Fitting a nanobody to an ABM domain protein

The surface this nanobody covers is a helical stretch with a proline-rich loop beside it, where valines, leucines and aromatic rings lie among charged side chains. It belongs to the target, an ABM domain-containing protein from a Chloroflexia bacterium.

Target sequence: MAVAFVRDIPGVAPEVYDAIVAQMGLDEEPPVGLIVHAAGSFGENTWREIEVWDSREAWETFYRDRIVPAVVRVLVESVLDGPPPPEPEYMDVHDLIQ

Starting nanobody: QVQLQESGGGLVQAGGSLRLSCTASGRINSDYDIGWFRQAPGKDREFVAAISLSSGSTDNAGSVKGRFTISRDNAKNTVYLQMNSLKPEDTAVYYCAAWWIGLDNLFELTFYWGQGTQVTVSS

Co-folded model of the target and the binder:
Amino acid sequence: MAVAFVRDIPGVAPEVYDAIVAQMGLDEEPPVGLIVHAAGSFGENTWREIEVWDSREAWETFYRDRIVPAVVRVLVESVLDGPPPPEPEYMDVHDLIQ
Amino acid sequence: QVQLQESGGGLVQAGGSLRLSCTASGRINSDYDIGWFRQAPGKDREFVAAISLSSGSTDNAGSVKGRFTISRDNAKNTVYLQMNSLKPEDTAVYYCAAWWIGLDNLFELTFYWGQGTQVTVSS
């Protein structure tokens, strides 16, 4: 079942996001199971990501295997010392129009 | 909880070699990755190398690629950093770290840190 959710990540600047994405090699190895990814600044100090994936498992696998190592490589102490982002609130996708 | 203890730091001349050890104890298992970070005076802590406890896959920072090798002893929860061709710019406190990668609480990227071991490379 496809899932959709929003991630609001406090304290992430666009430059930090770009550095993390650069570590993933997405051009060489595209995300498996990604349907929609949109990311940008939200409010005063929040990075918002909007995600639609083929399954919760595909998203969690990508997070564990691709996102976490990229975050580790860029290691921003202010982000690591801050509050963690909330766990995603998953919505089962009933209807998807592309 | 996870406890990490580094050893093997010291003073070495440029071009020399040193091997760091990190022994993990407590509730460590294959749902953790282990790696090395370093912090030179006045600089931020930076990534050096990591190893997956589940697959054995390794990853190295570009600045140490070809010179440093991370490895593990599967039987003893011990991770090694072999540092060859050392340069004065490798002088830093080296920290062992472990972080959770299990699906339970996946989004809480929690690090456990050792106390650090000093590596000094003289010219």
């Amino acid at each position: 079942m496809a899932v959709a959710f929003v991630r609001d990540i406090p304290g992430v600047a666009p430059e930090v996001y770009d550095a993390i994405v650069a570590q993933m090699g997405l051009d060489e190895e595209p995300p498996v199971g990604l349907i929609v990814h949109a990311a940008g600044s939200f409010g005063e100090n929040t990075w918002r990501e909007i995600e639609v994936w083929d399954s919760r498992e595909a998203w969690e696998t990508f997070y564990r295997d691709r996102i976490v190592p990229a975050v580790v490589r860029v290691l921003v102490e202010s982000v690591l010392d801050g509050p963690p982002p909330p766990e995603p609130e998953y919505m089962d996708v009933h209807d998807l129009i592309q | 909880q996870v406890q990490l203890q580094e050893s093997g730091g010291g003073l070495v001349q440029a071009g020399g070699s040193l091997r760091l050890s990190c022994t993990a104890s407590g509730r460590i298992n294959s749902d953790y990755d282990i790696g090395w970070f370093r912090q030179a005076p006045g600089k931020d802590r930076e990534f050096v190398a990591a190893i997956s406890l589940s697959s054995g896959s390794t990853d190295n920072a570009g600045s140490v690629k070809g010179r440093f090798t991370i490895s593990r002893d599967n039987a003893k929860n011990t991770v090694y950093l072999q540092m060859n061709s050392l340069k004065p710019e490798d002088t830093a406190v080296y920290y062992c770290a472990a972080w959770w990668i299990g699906l339970d609480n996946l989004f809480e990227l929690t690090f456990y840190w050792g106390q650090g071991t000093q590596v000094t490379v003289s010219s």

Residues are numbered sequentially along each chain, not by an antibody scheme. At the start, the nanobody's framework lies against target Val72, Arg73 and Leu75, and its second binding loop, CDR2, forms a salt bridge to that arginine. Its third loop, CDR3, reaches across to target Trp59, Tyr63 and Pro88.

All structures here, and the effects of all swaps, are computed rather than measured. Each trial alters the working design, meaning the best sequence so far, and is compared with it.

Trial 1. Trp99Gly/Phe107Leu changes two aromatic residues in CDR3. Trp99 rests on target Val72, while Phe107 sits among target Trp59, Tyr63, Glu87 and Pro88. The result is a large predicted loss. The variant cannot be placed reliably on the target, so its contacts are unknown. Lost nonpolar surface is a likely cause, at either position or both.

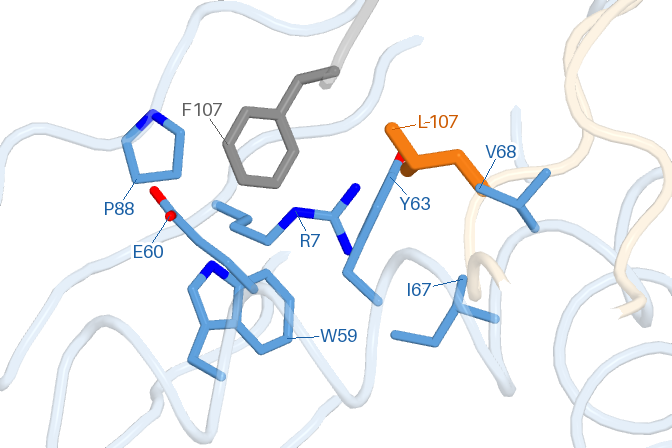
Phe107Leu laid onto the working design's pose near target Trp59, Tyr63 and Pro88, with the old side chain gray, the new one orange and target residues blue. Only one of the repeated predictions is pictured each time, with dashes for its possible hydrogen bonds; some don't hold up in repeat predictions, and the text doesn't count them.

Trial 2. Leu103Asp/Glu108Arg alters charges at the fringe of the CDR3 interface, where Leu103 grazes target Glu60 and Arg64, and Glu108 just reaches target Pro84. Computed binding goes down sharply. Asp103 holds no lasting contact, although Arg108 settles against the proline. An aspartate near target Glu60 may be unwelcome, but the contacts hardly explain so large a drop.

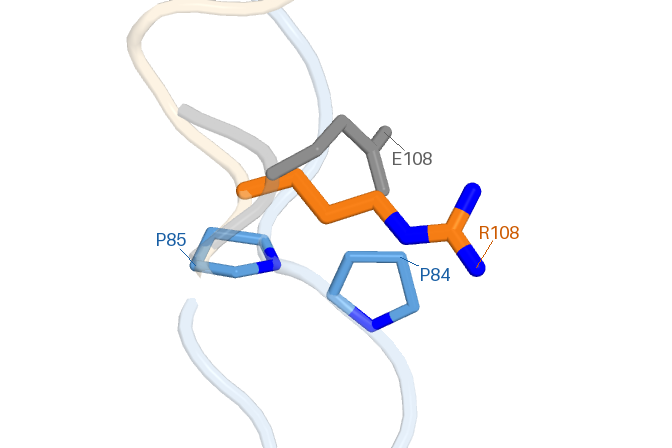
Glu108Arg beside target Pro84 and Pro85.

Trial 3. Gly102Ser/Phe107Tyr adds two hydroxyl groups to CDR3. Gly102 has no regular partner on the target, and Phe107 touches target Trp59, Tyr63, Glu87 and Pro88. The pair is predicted to impair binding. Ser102 stays free of the target, while Tyr107 hydrogen-bonds to target Trp59 and Tyr90 and keeps the ring's other neighbors. These favorable-looking contacts do not explain the loss.

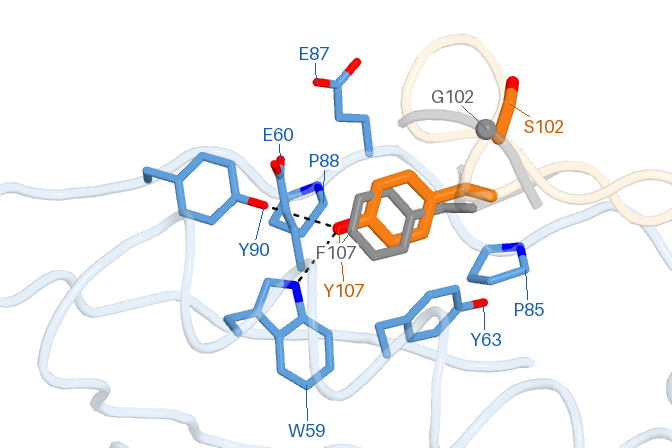
Phe107Tyr and Gly102Ser, with target Trp59, Tyr63, Pro88 and Tyr90.

Trial 4. Trp99Val/Leu103Asp shrinks the side chain lying on target Val72 and puts an acid where leucine brushes target Glu60 and Arg64. Predicted affinity decreases greatly, and no dependable arrangement of the complex emerges. Valine may be too short to replace the tryptophan ring, though Leu103Asp, also present in trial 2, could be responsible.

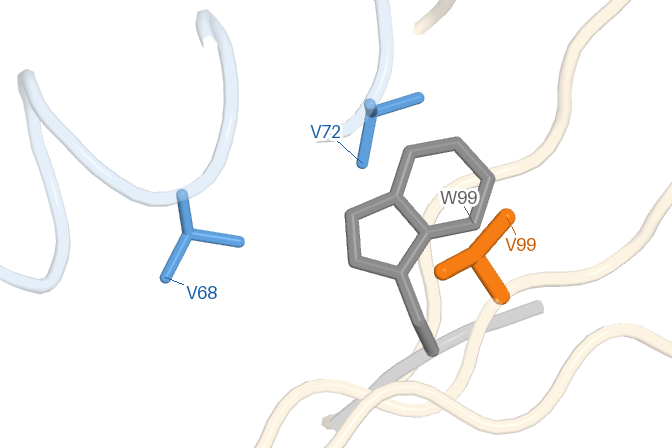
Trp99Val near target Val68 and Val72.

Trial 5. In Ile101Glu/Leu106Tyr, the outgoing CDR3 isoleucine lightly touches target Arg64 and Val68, and the leucine nestles against target Glu60, Tyr63 and Arg64. The swaps are predicted to destabilize the complex severely. With the nanobody's position uncertain, the reasons are guesses: glutamate may be costly beside a valine, or tyrosine too bulky for the leucine's place.

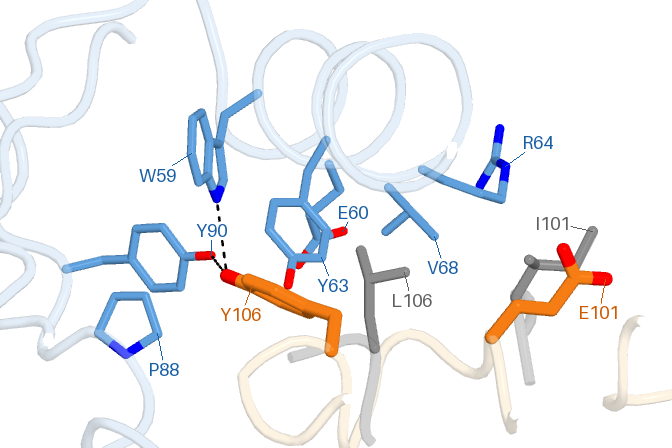
Leu106Tyr and Ile101Glu, with target Glu60, Tyr63, Arg64 and Val68.

Trial 6. Leu106Val/Phe111Tyr shortens that same leucine and adds a hydroxyl to the CDR3 ring that meets target Val72, Leu75 and Leu80. A large predicted loss follows, with no trustworthy structure to inspect. Valine may lack the reach of leucine, and a hydroxyl among those nonpolar target side chains could lack a hydrogen-bond partner.

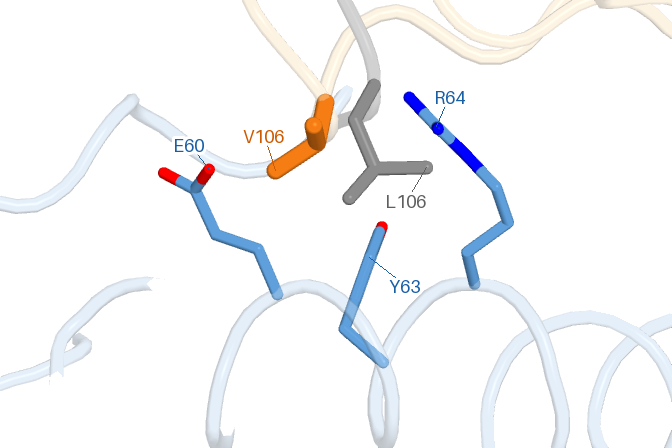
Leu106Val beside target Glu60, Tyr63 and Arg64.

Trial 7. Leu106His/Phe111Pro again replaces the leucine by target Tyr63 and the phenylalanine by target Val72, Leu75 and Leu80. Computed binding goes far down, and the nanobody finds no well-defined seat. Histidine is more polar than leucine, while proline removes the aromatic ring and constrains the backbone, so either could upset CDR3.

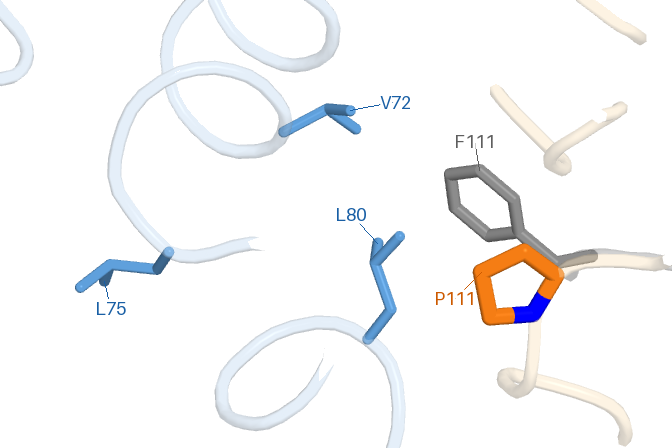
Phe111Pro near target Val72, Leu75 and Leu80.

Trial 8. Trp100Arg/Phe107Tyr replaces a CDR3 tryptophan that has no persistent target contact, along with the ring among target Trp59, Tyr63, Glu87 and Pro88. Predicted affinity increases, and this becomes the working design. Tyr107 hydrogen-bonds to target Trp59 and Tyr90 and now also touches target Pro85. Binder Ile101 settles onto target Arg64 and Val68, and binder Asn105 onto target Glu87. Trial 3 had the same hydrogen bonds, so the accompanying swap evidently matters. Arg100 has no steady partner on the target and may act through loop shape or overall charge.

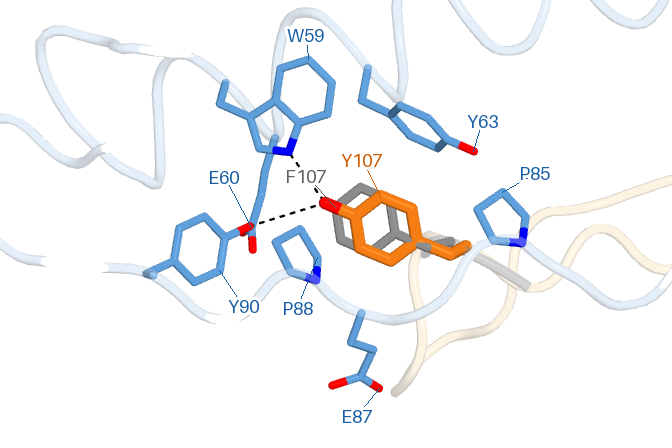
Phe107Tyr among target Trp59, Tyr63, Pro85, Glu87, Pro88 and Tyr90.

Trial 9. Ser54Gly/Gly102Ser puts a glycine into CDR2 and takes one out of CDR3, at positions with no sustained target contact. The pair is predicted to improve binding, and both swaps join the working design. Neither new residue engages the target, and binder Asn105 eases away from target Glu87, so contacts do not account for the gain. Altered loop flexibility is one possibility.

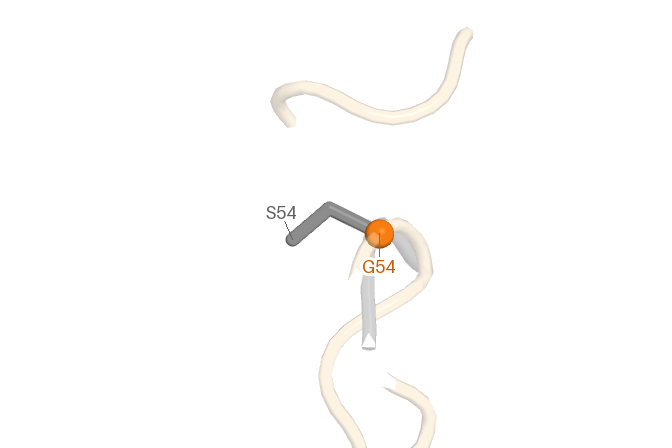
Ser54Gly, with no target residue close enough to be drawn.

Trial 10. Ile101Met/Glu108Phe changes residues that now lie against the target, Ile101 on its Arg64 and Val68, and Glu108 on its Pro84. The predicted loss is large. Both replacements keep those partners. Elsewhere, binder Leu106 loses target Arg64, while new contacts include a backbone hydrogen bond between binder Asn60 and target Arg73. No clear cause stands out, and added contacts evidently need not mean better predicted binding.

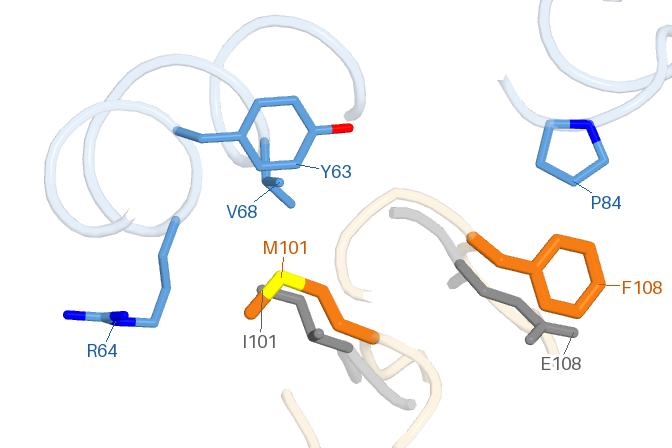
Ile101Met and Glu108Phe, with target Tyr63, Arg64, Val68 and Pro84.

Trial 11. Ile101Lys/Leu106Gln puts polar side chains where isoleucine meets target Arg64 and Val68 and leucine meets target Glu60, Tyr63 and Arg64. Predicted affinity decreases steeply, leaving the binding geometry unresolved. Lysine may be repelled by the arginine. Glutamine may be a poorer match than leucine for the tyrosine ring and the hydrocarbon stems of its charged neighbors.

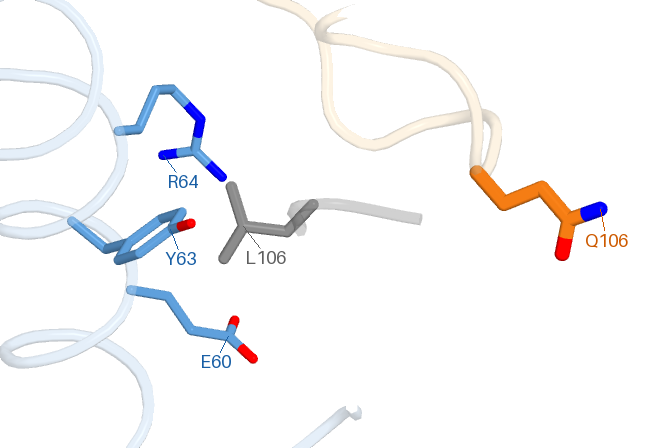
Leu106Gln laid onto the working design's pose, beside target Glu60, Tyr63 and Arg64.

Trial 12. Leu106Val/Phe111Ser trims both the leucine at target Glu60, Tyr63 and Arg64 and the ring now spanning target Val72 and Leu80. This is predicted to impair binding greatly. Val106 no longer reaches the arginine. Ser111 gives up target Val72, though it still touches target Leu80 and hydrogen-bonds to its backbone. Binder Trp99 gains that leucine, while binder Glu108 and Leu109 lose their contacts. The new bond probably cannot repay the lost nonpolar packing.

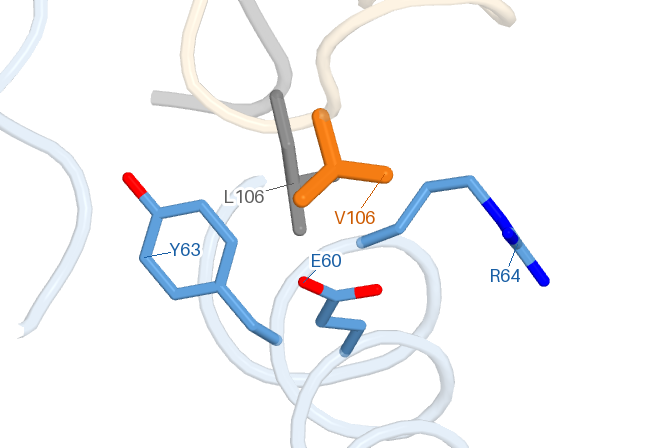
Leu106Val with target Glu60, Tyr63 and Arg64.

Trial 13. Tyr107Arg/Leu109Ile exchanges the tyrosine bonded to target Trp59 and Tyr90 and moves the branch point of a CDR3 side chain resting on target Val68. Computed binding goes down a long way, and no reliable contacts can be read. Arginine seems a poor substitute for a ring among aromatics and prolines, although the subtler isoleucine swap may contribute.

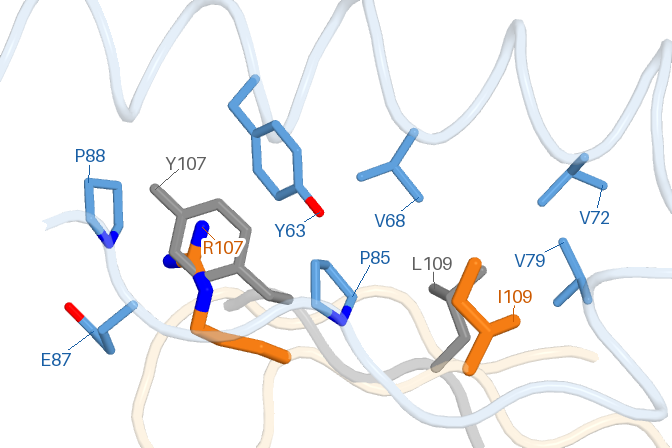
Tyr107Arg and Leu109Ile, with target Tyr63, Val68, Val72, Pro85 and Pro88.

Trial 14. Asn105Ala/Tyr107Phe removes a CDR3 amide that skims target Glu87 and the hydroxyl of the tyrosine bonded to target Trp59 and Tyr90. The outcome is a large predicted loss, with the nanobody's placement in doubt. Phenylalanine served in the starting design, so either the altered loop now depends on the hydroxyl or Asn105 matters, perhaps for loop shape.

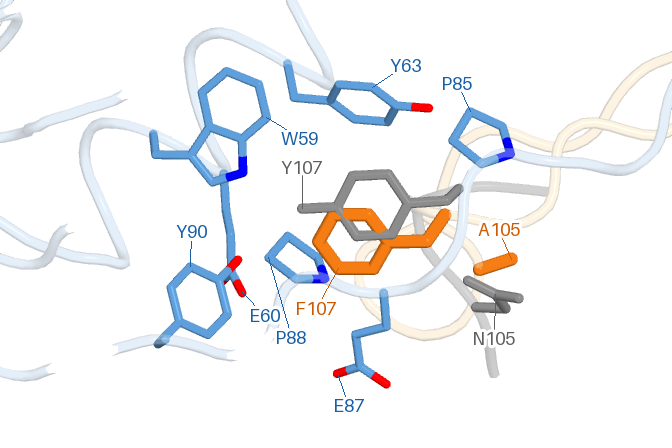
Tyr107Phe and Asn105Ala, with target Trp59, Tyr63, Glu87 and Tyr90.

Trial 15. Leu106Tyr/Tyr107Thr effectively moves the tyrosine back one position, changing both neighbors that contact target Tyr63. It is predicted to destabilize the complex greatly, and no convincing fit is found. A ring at 106 may crowd the target helix, while threonine is probably too short to fill the space at 107.

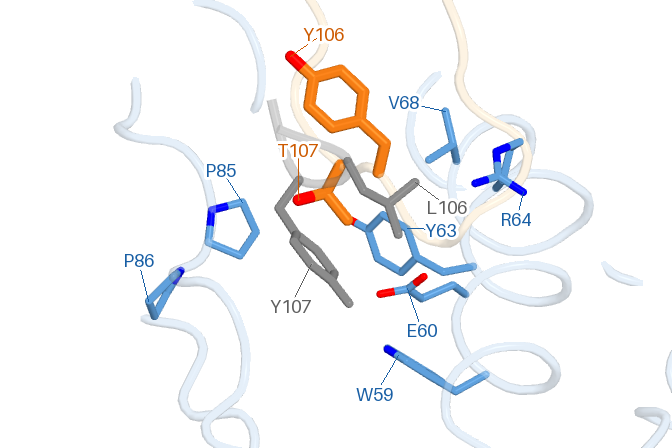
Tyr107Thr and Leu106Tyr laid onto the working design's pose, near target Trp59, Glu60, Tyr63 and Arg64.

Trial 16. Ile34Met/Trp99Tyr changes a CDR1 residue that does not engage the target, together with the tryptophan on target Val72. Computed binding goes down, though not drastically. Met34 remains out of contact and Tyr99 keeps the valine. The smaller ring may preserve part of tryptophan's role, or methionine may disturb the nanobody's own packing.

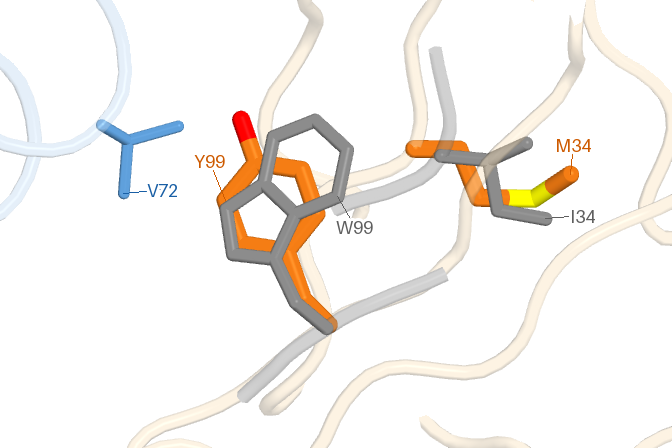
Trp99Tyr and Ile34Met, with target Val72.

Trial 17. Asp104Ser/Tyr107Pro replaces a CDR3 acid in glancing contact with target Glu87 and the tyrosine lodged against target Tyr63, Pro85, Glu87 and Pro88. Predicted affinity decreases sharply, and the modelled complex is too uncertain to interpret. Proline supplies neither the aromatic ring nor its hydroxyl, which likely outweighs any relief from separating two acids.

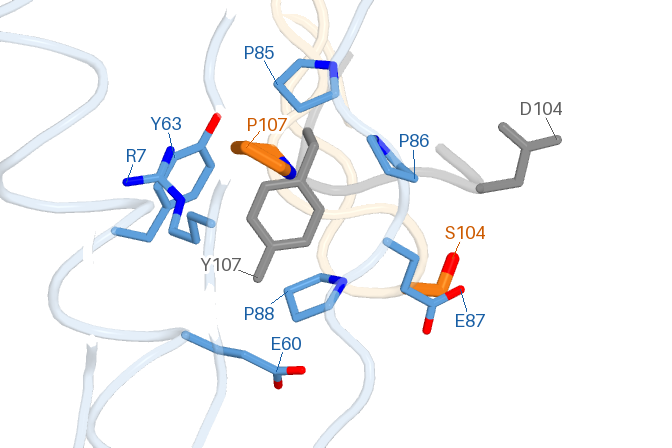
Tyr107Pro and Asp104Ser, with target Tyr63, Pro85, Glu87 and Pro88.

Trial 18. Leu106Val/Phe111Leu puts smaller, still nonpolar residues in place of the leucine on target Glu60, Tyr63 and Arg64 and the phenylalanine on target Val72 and Leu80. A large predicted loss results. Val106 loses the arginine, Leu111 retains only target Leu80, and the nanobody shifts, bringing framework Phe37, Arg45 and Trp113 onto target Leu75. Being nonpolar appears insufficient: reach and shape probably matter at one or both positions.

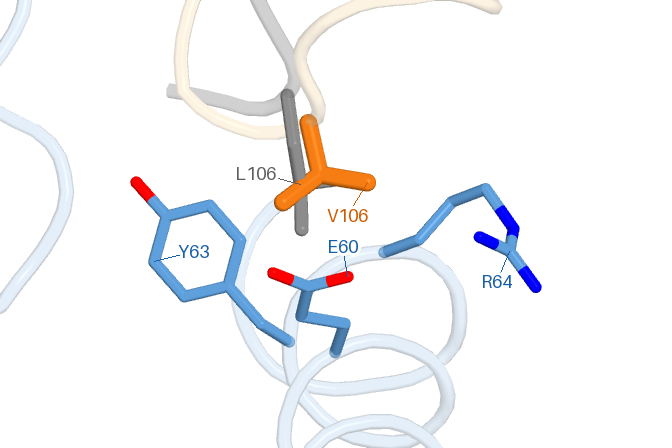
Leu106Val next to target Glu60, Tyr63 and Arg64.

The best design overall is the one from trial 9. It carries Ser54Gly/Trp100Arg/Gly102Ser/Phe107Tyr and shows a large predicted gain over the start, with a confidently modelled interface.

Final nanobody: QVQLQESGGGLVQAGGSLRLSCTASGRINSDYDIGWFRQAPGKDREFVAAISLGSGSTDNAGSVKGRFTISRDNAKNTVYLQMNSLKPEDTAVYYCAAWRISLDNLYELTFYWGQGTQVTVSS

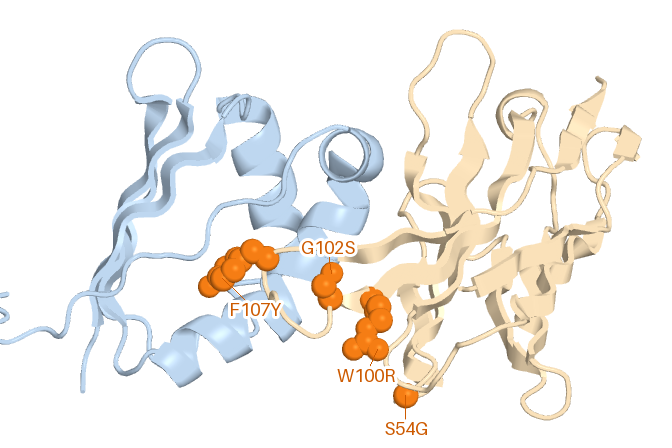
The whole final complex, with the target pale blue, the binder pale orange and the side chains that differ from the start as orange spheres.

Against this target, the predictions favor a CDR3 with well-fitted nonpolar and aromatic side chains. Binder position 107 suits a tyrosine, which lies against target Tyr63 and the proline-rich loop and hydrogen-bonds to target Trp59 and Tyr90. Position 106 suits a leucine long enough to span target Glu60, Tyr63 and Arg64. Large rings, binder Trp99 and Phe111, cover target Val72, with the latter extending to Leu80, while the aliphatic binder residues Ile101 and Leu109 cover target Val68.

Framework Phe37, Phe47 and Trp113 continue the interface over target Val72, Arg73, Val76 and Leu80, and binder Asp59 makes the salt bridge to Arg73. None of these was varied, nor was binder Asp44, which remains close to the like charge of target Glu77. The favored design also has Gly54, Arg100 and Ser102, whose effects, if any, are presumably indirect.

The predictions disfavor variants that shrink binder residue 99 or 111, make 111 more polar, replace Leu106, remove the aromatic ring at 107, or put charge at 101 or an acid at 103. Because the swaps came in pairs, these are patterns across variants and not verdicts on single residues. What they favor is keeping the nonpolar contacts intact, with hydrogen bonds added only where that packing survives.